Charged and greasy surfaces lie side by side at this site on the copper chaperone CopZ from an unclassified Chloroflexota bacterium. Arginine and lysine project from its strands, and an arginine-bearing loop leads into a helical stretch rich in leucine and isoleucine. A binder must repay the cost of stripping water from the charged groups while also fitting against the nonpolar ones. The binder here is a nanobody (VHH). All structures and binding effects described below are computed, with none measured experimentally.

Target sequence, possibly a single domain of the protein: MSATSPTEETVRFPVRGMTCGSCVNRIMRAVGRIDGVTKVRVDLVGETTTVRREPALVSNAVLAAAVAEAGYDADLDAAEVIARGVDRSLLDRILGRS

Starting nanobody: QVQLVESGGGLVQAGGSLRLSCAASGSISSFDVMGWYRQAPGKQRELVAVINTDGITSYADSVEGRSTISSDNAKNTVYLQLSSLKPEDTAVYYCNAMEVFLSPGLEIYQYWGQGTQVTVSS

A model of the two together, with the target as the first chain:
């Protein structure tokens, strides 16, 4: 459970040049080793990467540089911050309870 | 990748207690919901208890009043205390964690542990 990182956010951005499964692993490793990144998800078919990060530690420029180092092109100008969370109402819906 | 590792299962007499633990391995991860499901032989996997980041809980009717779920965010760990155990509680107990994204549409990603056996003898 997240408790002590109130500024943590999840960002999703396009990545061009991903054509195979090895691309996924390279991006995940390059981004995942960045201090302040806690989760990386790469969607090969959707051509996006989703990153949970501490924005004070990990800027969009740092993310773009890591993806470029892995050999791919991240479009951080198109990045979207993704809302997260579960309240009582949503929890009941997920569990099928009213 | 996230891995969930359960511990605390075992053999216990009816009326006894057990405390199950589930720790996420790897870098610090945050989940929106964590909890426990169980599956007895020949039965479908069923909810036991879950907890969200705000401490909101939900319990299956079969364990309500006999179970307490809690979390330790500093250790990225969730606990399930089971008491007044019955032979009917015999099952493999699975840790579950969910990431819940609300936009652009609802997306739920689930992660499961390998399970820990709880056996309650009469």
């Amino acid at each position: 459970m997240s408790a002590t990182s109130p500024t943590e956010e999840t960002v999703r951005f396009p990545v061009r040049g991903m054509t195979c499964g090895s691309c996924v692993n390279r991006i995940m490793r390059a981004v995942g080793r960045i201090d302040g990144v806690t989760k990386v998800r790469v969607d090969l078919v959707g051509e996006t990467t989703t990153v949970r990060r501490e924005p004070a530690l990990v800027s969009n420029a740092v993310l773009a540089a890591a993806v470029a180092e892995a050999g791919y092109d991240a479009d951080l100008d198109a990045a979207e911050v993704i809302a997260r969370g579960v309240d009582r109402s949503l929890l009941d819906r997920i569990l099928g309870r009213s | 990748q996230v891995q969930l590792v359960e511990s605390g299962g075992g053999l216990v007499q009816a009326g006894g207690s057990l405390r199950l633990s589930c720790a996420a391995s790897g870098s610090i991860s945050s989940f929106d919901v964590m909890g426990w499901y169980r599956q007895a032989p020949g039965k479908q996997r069923e909810l036991v208890a879950v907890i969200n980041t705000d401490g909101i809980t939900s319990y299956a009717d079969s364990v309500e009043g006999r179970s307490t779920i809690s979390s330790d965010n500093a250790k990225n760990t969730v606990y399930l205390q089971l008491s007044s155990l019955k032979p009917e509680d015999t099952a493999v107990y699975y840790c579950n964690a969910m990431e819940v994204f609300l936009s652009p549409g609802l997306e739920i990603y689930q992660y499961w542990g390998q399970g820990t056996q709880v056996t309650v003898s009469s």

Residues are numbered sequentially along each chain, without an antibody numbering scheme. Every edit is in the binder, and each design is made from and compared with the parent, the best design up to that point.

## Design 1: I28A/F101N

With I28A in CDR1 and F101N in CDR3, predicted binding is stronger. The binder's Ile28 only grazes target Thr38, and alanine there makes no lasting contact. Phe101 rests against target Ile82 and Arg84, whereas asparagine retains just Ile82, and the binder's Leu106 comes away from target Leu90. These losses do not explain the gain, which cannot be assigned to either edit. Both are carried forward.

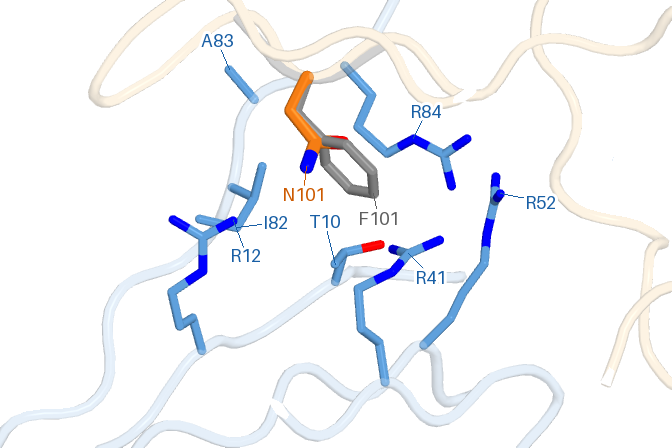
F101N near target Ile82, Ala83 and Arg84, with the old side chain in gray, the new one in orange and target residues in blue. Here and below, any dashes link polar atoms that lie close in one sampled model; the text counts only contacts that most of the models share.

## Design 2: Y59D/E99N

Pairing Y59D in CDR2 with E99N in CDR3 makes predicted affinity fall sharply, and the parent stands. In the parent, the backbone of Tyr59 hydrogen-bonds to target Arg97, and Glu99 forms salt bridges with target Lys39 and Arg41. The variant cannot be placed reliably on the target. Removing a negative charge from beside these basic residues is a plausible cause, although this design does not separate the edits.

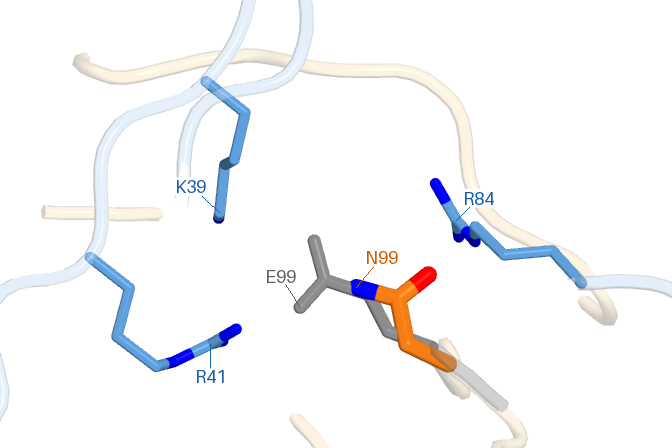
E99N overlaid on the parent's pose, with target Lys39, Arg41 and Arg84.

## Design 3: L106D

L106D, in CDR3, gives much weaker predicted binding and is discarded. The parent's Leu106 makes only glancing contact with target Arg93, and the aspartate variant has no dependable binding mode. So light a contact does not account for the loss. Leu106 does lie against target Leu90 in the starting design, so a carboxylate may be unwelcome near this nonpolar part of the helix, even with an arginine close by.

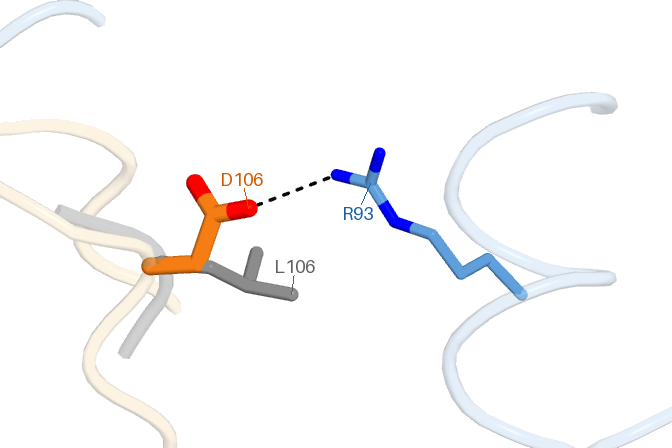
L106D beside target Arg93.

## Design 4: D32F

Predicted affinity falls steeply with the CDR1 edit D32F, which is not kept. The binder's Asp32 forms a salt bridge with target Arg84 and sits against target Val86; with phenylalanine, the arrangement of the complex becomes uncertain. The ring is much larger and cannot accept a conventional hydrogen bond, so it probably crowds the target loop or deprives the arginine of a polar partner.

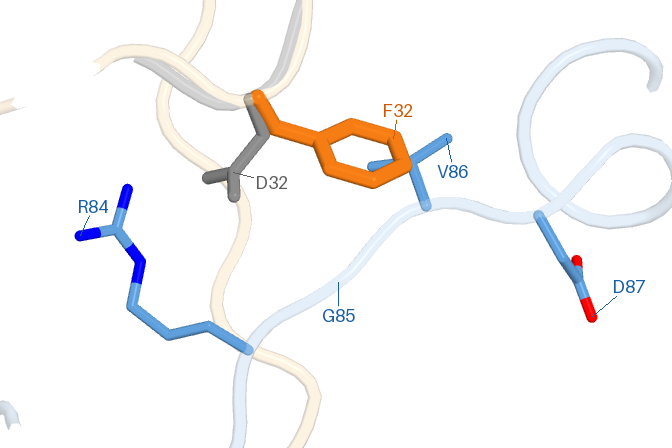
D32F superimposed on the parent's pose, alongside target Arg84, Gly85, Val86 and Asp87.

## Design 5: V100Y

After V100Y in CDR3, predicted binding is far weaker, so valine stays. The parent's Val100 nestles against target Val86 and Ile94, linking nonpolar side chains of the loop and the helix. No trustworthy complex emerges for the tyrosine variant. A likely reading is that a space suited to a small aliphatic group cannot take a long aromatic side chain with a polar tip.

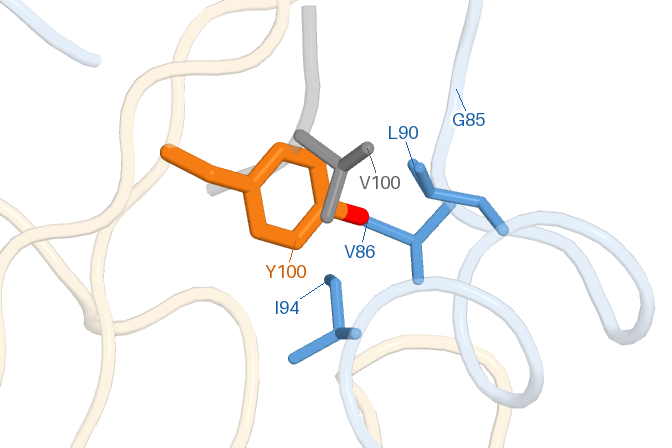
V100Y among target Gly85, Val86, Leu90 and Ile94.

## Design 6: S30D/L102R

S30D in CDR1 and L102R in CDR3 together raise predicted affinity. The binder's Ser30 offers only a backbone hydrogen bond to target Arg84. Aspartate keeps it, adds salt bridges to target Arg52 and Arg84, and touches target Lys39. The binder's Arg102 preserves leucine's main-chain hydrogen bond with target Ala83 and its packing against Ala83, Arg84 and Leu90, while adding a hydrogen bond to the Arg84 backbone.

Nearby, the binder's Val100 and Asn101 gain hydrogen bonds to target Arg84, and its Ser103 pairs backbones with target Ala83. Better charge pairing and a more closely knit CDR3 could each contribute, in unknown shares. Both edits pass into the parent.

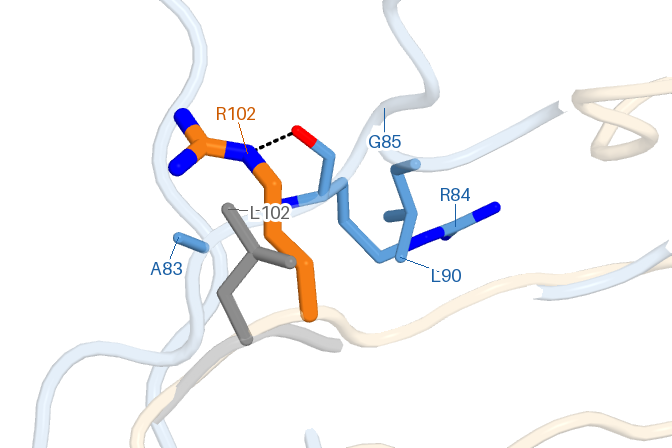
L102R with target Ala83, Arg84, Gly85 and Leu90.

## Design 7: V100T

V100T causes a large fall in predicted affinity and is dropped. In this parent, Val100 hydrogen-bonds through its backbone to target Arg84 and Gly85, while its side chain meets target Val86 and Ile94. The threonine variant finds no convincing placement. Threonine has nearly the shape of valine, with a hydroxyl replacing a methyl, so the penalty probably comes from burying a polar group. Taken with the tyrosine result, this suggests a need for a compact, nonpolar residue.

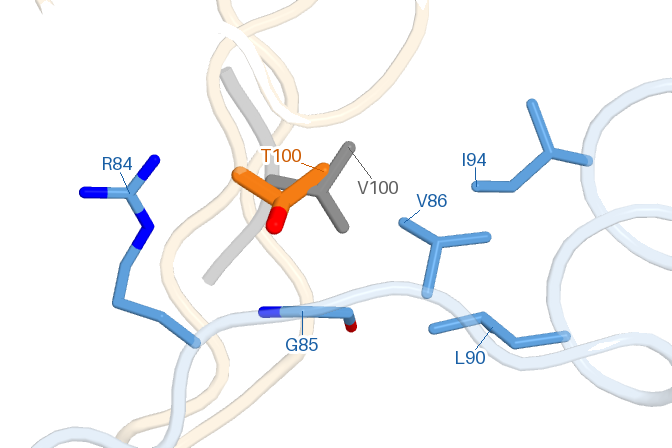
V100T laid onto the parent's pose, near target Arg84, Gly85, Val86 and Ile94.

## Design 8: R102P

Predicted binding is weaker with R102P, and the parent keeps arginine. Proline still lies against target Ala83, Arg84 and Leu90, but the hydrogen bonds to the backbones of Ala83 and Arg84 disappear, as does the bond from the binder's Val100 to target Arg84. Proline has no amide hydrogen to donate and restricts the main chain, which likely disrupts the pairing of CDR3 with the target loop.

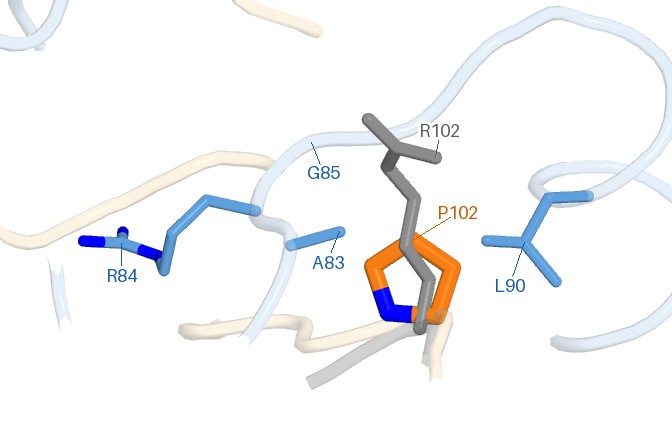
R102P next to target Ala83, Arg84, Gly85 and Leu90.

## Design 9: I56V

The CDR2 edit I56V leaves predicted affinity about the same and is not adopted. Isoleucine and valine both lean on target Arg88. Each is branched and nonpolar, and the extra carbon of isoleucine appears to add little to this contact.

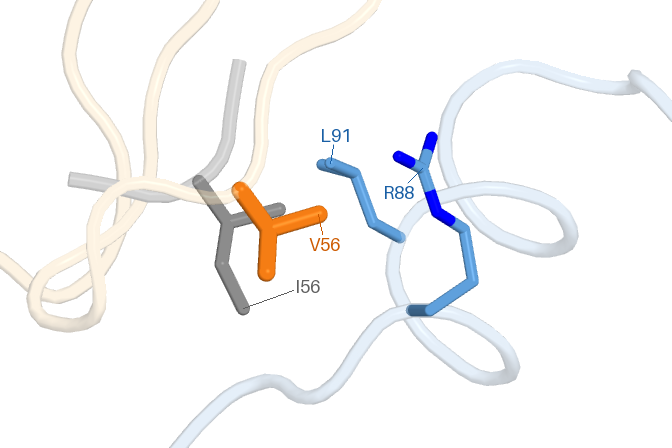
I56V with target Arg88 and Leu91.

## Design 10: P104Y

With P104Y in CDR3, predicted affinity falls, leaving the parent in place. The binder's Pro104 contacts target Ile82, whereas tyrosine lies against target Glu80 and hydrogen-bonds to it. The binder's Ser103 gains packing with target Ile82 but loses its main-chain pairing with Ala83, and its Val50 picks up target Leu95. The added contacts bring no net benefit, possibly because accommodating the ring pulls the neighbouring backbone out of register.

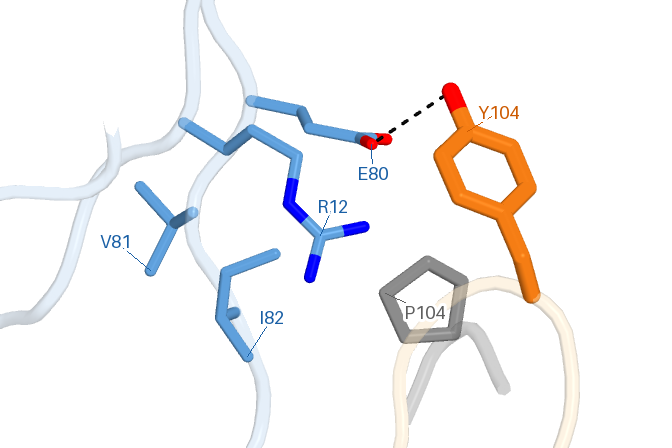
P104Y near target Arg12, Glu80, Val81 and Ile82.

## Design 11: N101Y

N101Y strengthens predicted binding and joins the parent. The binder's Asn101 touches target Ile82 and hydrogen-bonds to Arg84; tyrosine gives up that bond and spreads across target Thr10, Ile82 and Arg84. Elsewhere, the binder's Val50 reaches target Leu95, and its Ser103 trades main-chain pairing with target Ala83 for another hydrogen bond to the same backbone.

The broad ring plausibly helps by covering strand and loop together. Because the original phenylalanine was removed alongside another edit, in an earlier parent, these designs do not show whether the tyrosine hydroxyl matters.

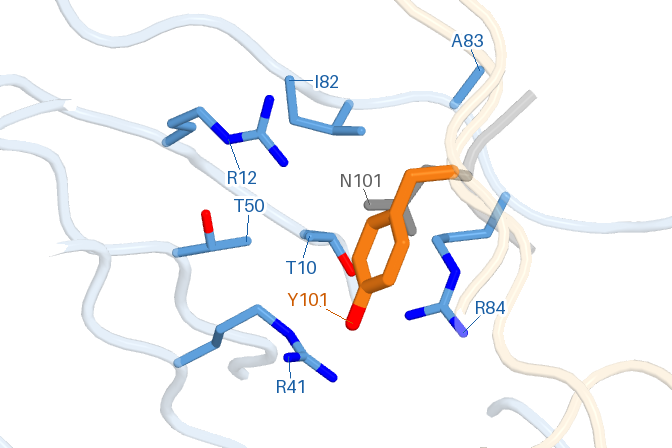
N101Y among target Thr10, Thr50, Ile82 and Arg84.

## Design 12: P104S

Predicted affinity rises with P104S, which is carried forward. In this parent, Pro104 merely brushes target Arg12 and Glu80, and serine has no persistent partner. The binder's Asp32 gains contact with target Val86 and its Tyr101 with target Thr50, while its Ser103 loses the hydrogen bond to target Ala83. The benefit therefore seems indirect: a small, flexible residue may let CDR3 settle in a way that neither rigid proline nor bulky tyrosine allows.

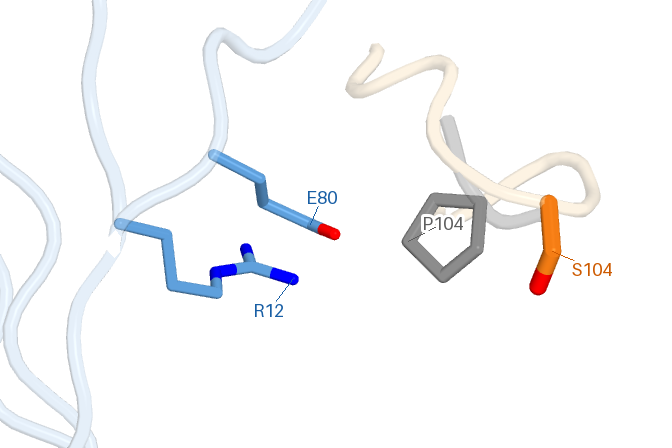
P104S with target Arg12 and Glu80.

## Design 13: D32Q

D32Q yields stronger predicted binding, and this design becomes the parent. The binder's Asp32 has a salt bridge with target Arg84, a hydrogen bond to the Gly85 backbone and contact with Val86. Glutamine instead lies along target Arg84 and hydrogen-bonds to it. The binder's Val100 also loses contact with target Ile94, and its Arg102 loses the bond to the target's Arg84 backbone.

The contacts alone do not explain the improvement. With the binder's Asp30 already paired to target Arg84, a neutral amide may suffice here, supplying the polar partner that phenylalanine could not.

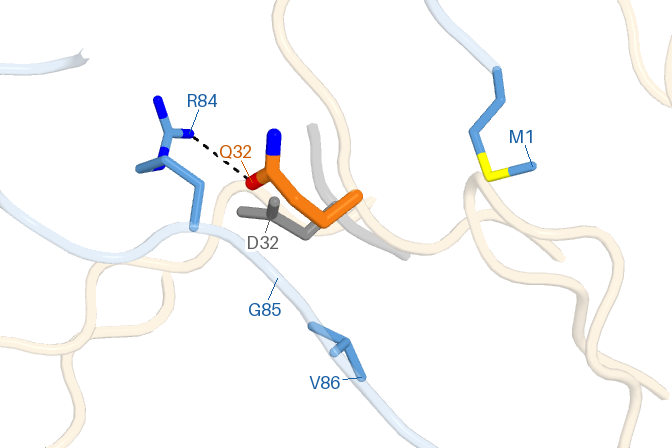
D32Q beside target Met1, Arg84, Gly85 and Val86.

## Design 14: R102K

After R102K, predicted binding is essentially unchanged, and arginine remains. Lysine reproduces the main-chain hydrogen bond with target Ala83, the packing against Ala83 and Leu90, and the hydrogen bond to the Gly85 backbone. Either long, positively charged side chain seems able to fill this role.

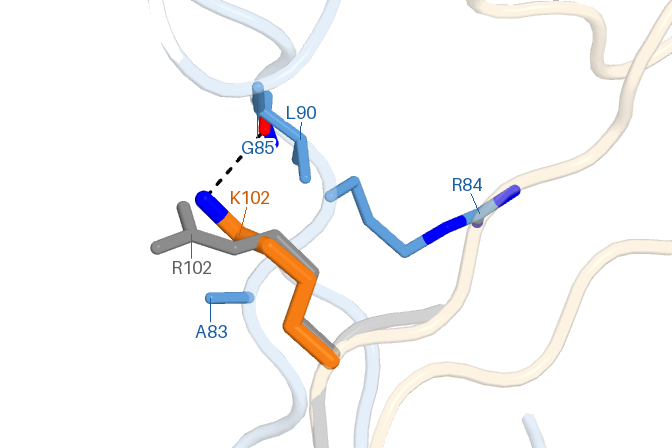
R102K alongside target Ala83, Arg84, Gly85 and Leu90.

## Design 15: T53V

T53V, in CDR2, holds predicted affinity roughly level and is not retained. The binder's Thr53 scarcely reaches target Met1, while valine makes fuller contact with it. Chain termini are often mobile, which may be why a better nonpolar contact there counts for little.

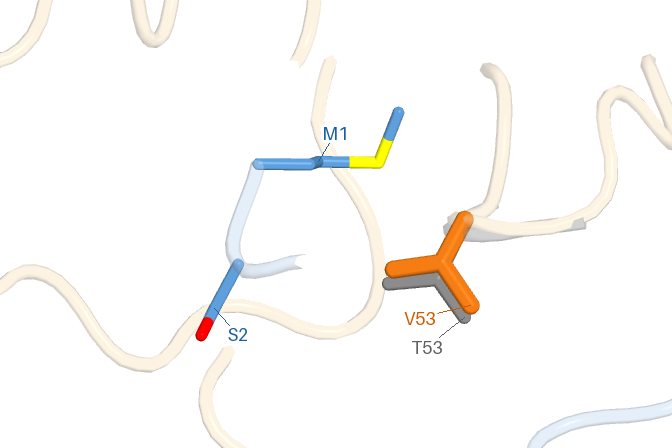
T53V near target Met1 and Ser2.

## Design 16: E99Q

Predicted binding is much weaker with E99Q, so the parent keeps glutamate. The salt bridges from the binder's Glu99 to target Lys39 and Arg41 give way to a marginal contact with Arg41. Glutamine closely matches glutamate in length and shape, which points to the negative charge as the property that matters.

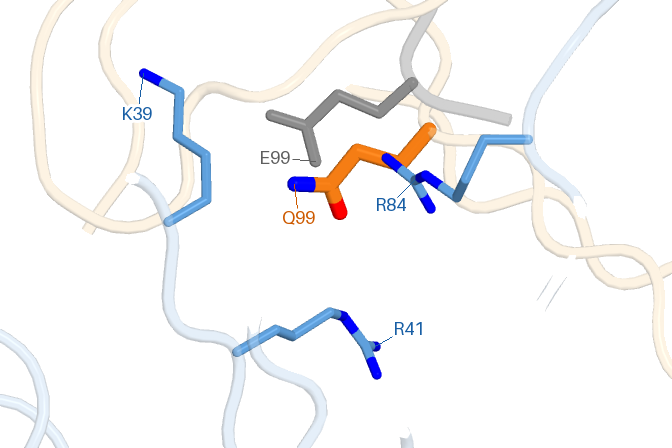
E99Q with target Lys39, Arg41 and Arg84.

## Design 17: E99N

On its own, E99N lowers predicted affinity greatly and is set aside. Asparagine loses the salt bridges to target Lys39 and Arg41 and only skims target Arg84. Packing also lapses between the binder's Asp30 and target Arg52, and between its Tyr101 and target Thr10 and Thr50. Neutral amides of either length thus fare badly, supporting a need for charge. This edit could account for the loss in design 2, though the effect of Y59D alone remains unknown.

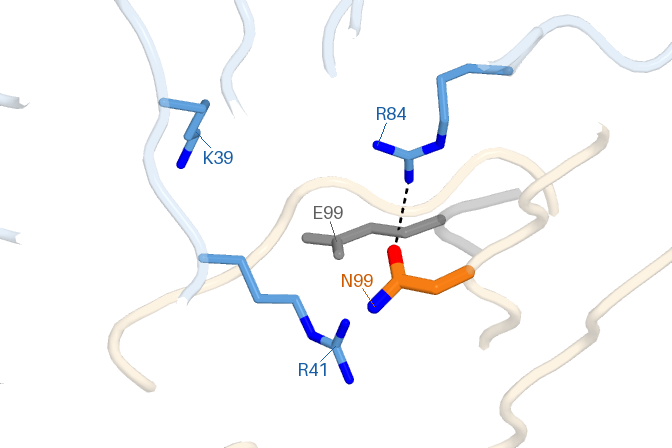
E99N beside target Lys39, Arg41 and Arg84.

## The resulting nanobody

The best design overall is design 13, whose predicted binding is far stronger than that of the starting nanobody. Its net edits are I28A/S30D/D32Q/F101Y/L102R/P104S.

Final sequence: QVQLVESGGGLVQAGGSLRLSCAASGSASDFQVMGWYRQAPGKQRELVAVINTDGITSYADSVEGRSTISSDNAKNTVYLQLSSLKPEDTAVYYCNAMEVYRSSGLEIYQYWGQGTQVTVSS

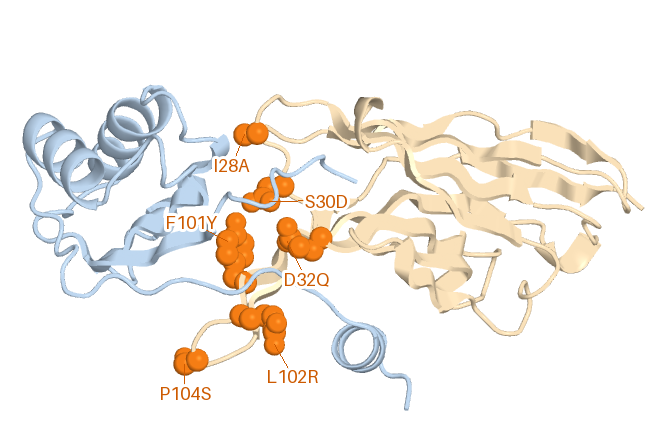
The whole final complex, with the target in pale blue, the binder in pale orange and side chains that differ from the start as orange spheres.

## What the predictions favor

Against the target's basic strands, the predictions favor acidic side chains. The clearest case is the binder's Glu99, opposite target Lys39 and Arg41. Its Asp30 pairs with target Arg52 and Arg84, although that edit is never tested alone. At binder position 32, neutral glutamine is preferred to aspartate once Asp30 is present.

Along the target loop, they favor a compact nonpolar valine at binder position 100, a broad tyrosine at 101, and arginine or lysine at 102 with its backbone free to bond to target Ala83. Small, flexible serine suits binder position 104, while 53 and 56 tolerate valine without benefit. Other modelled contacts are never tested by an edit, including the binder's Val33, Leu47, Val50, Met98 and Ile108 against the target helix, and its Asp61 and Glu107 opposite target Arg97 and Arg12, respectively.

In the binder, the predictions argue against neutralizing Glu99, putting a polar or bulky residue at 100, and replacing Leu106 with aspartate. They also disfavor proline at 102 and aromatic rings at 32 or 104.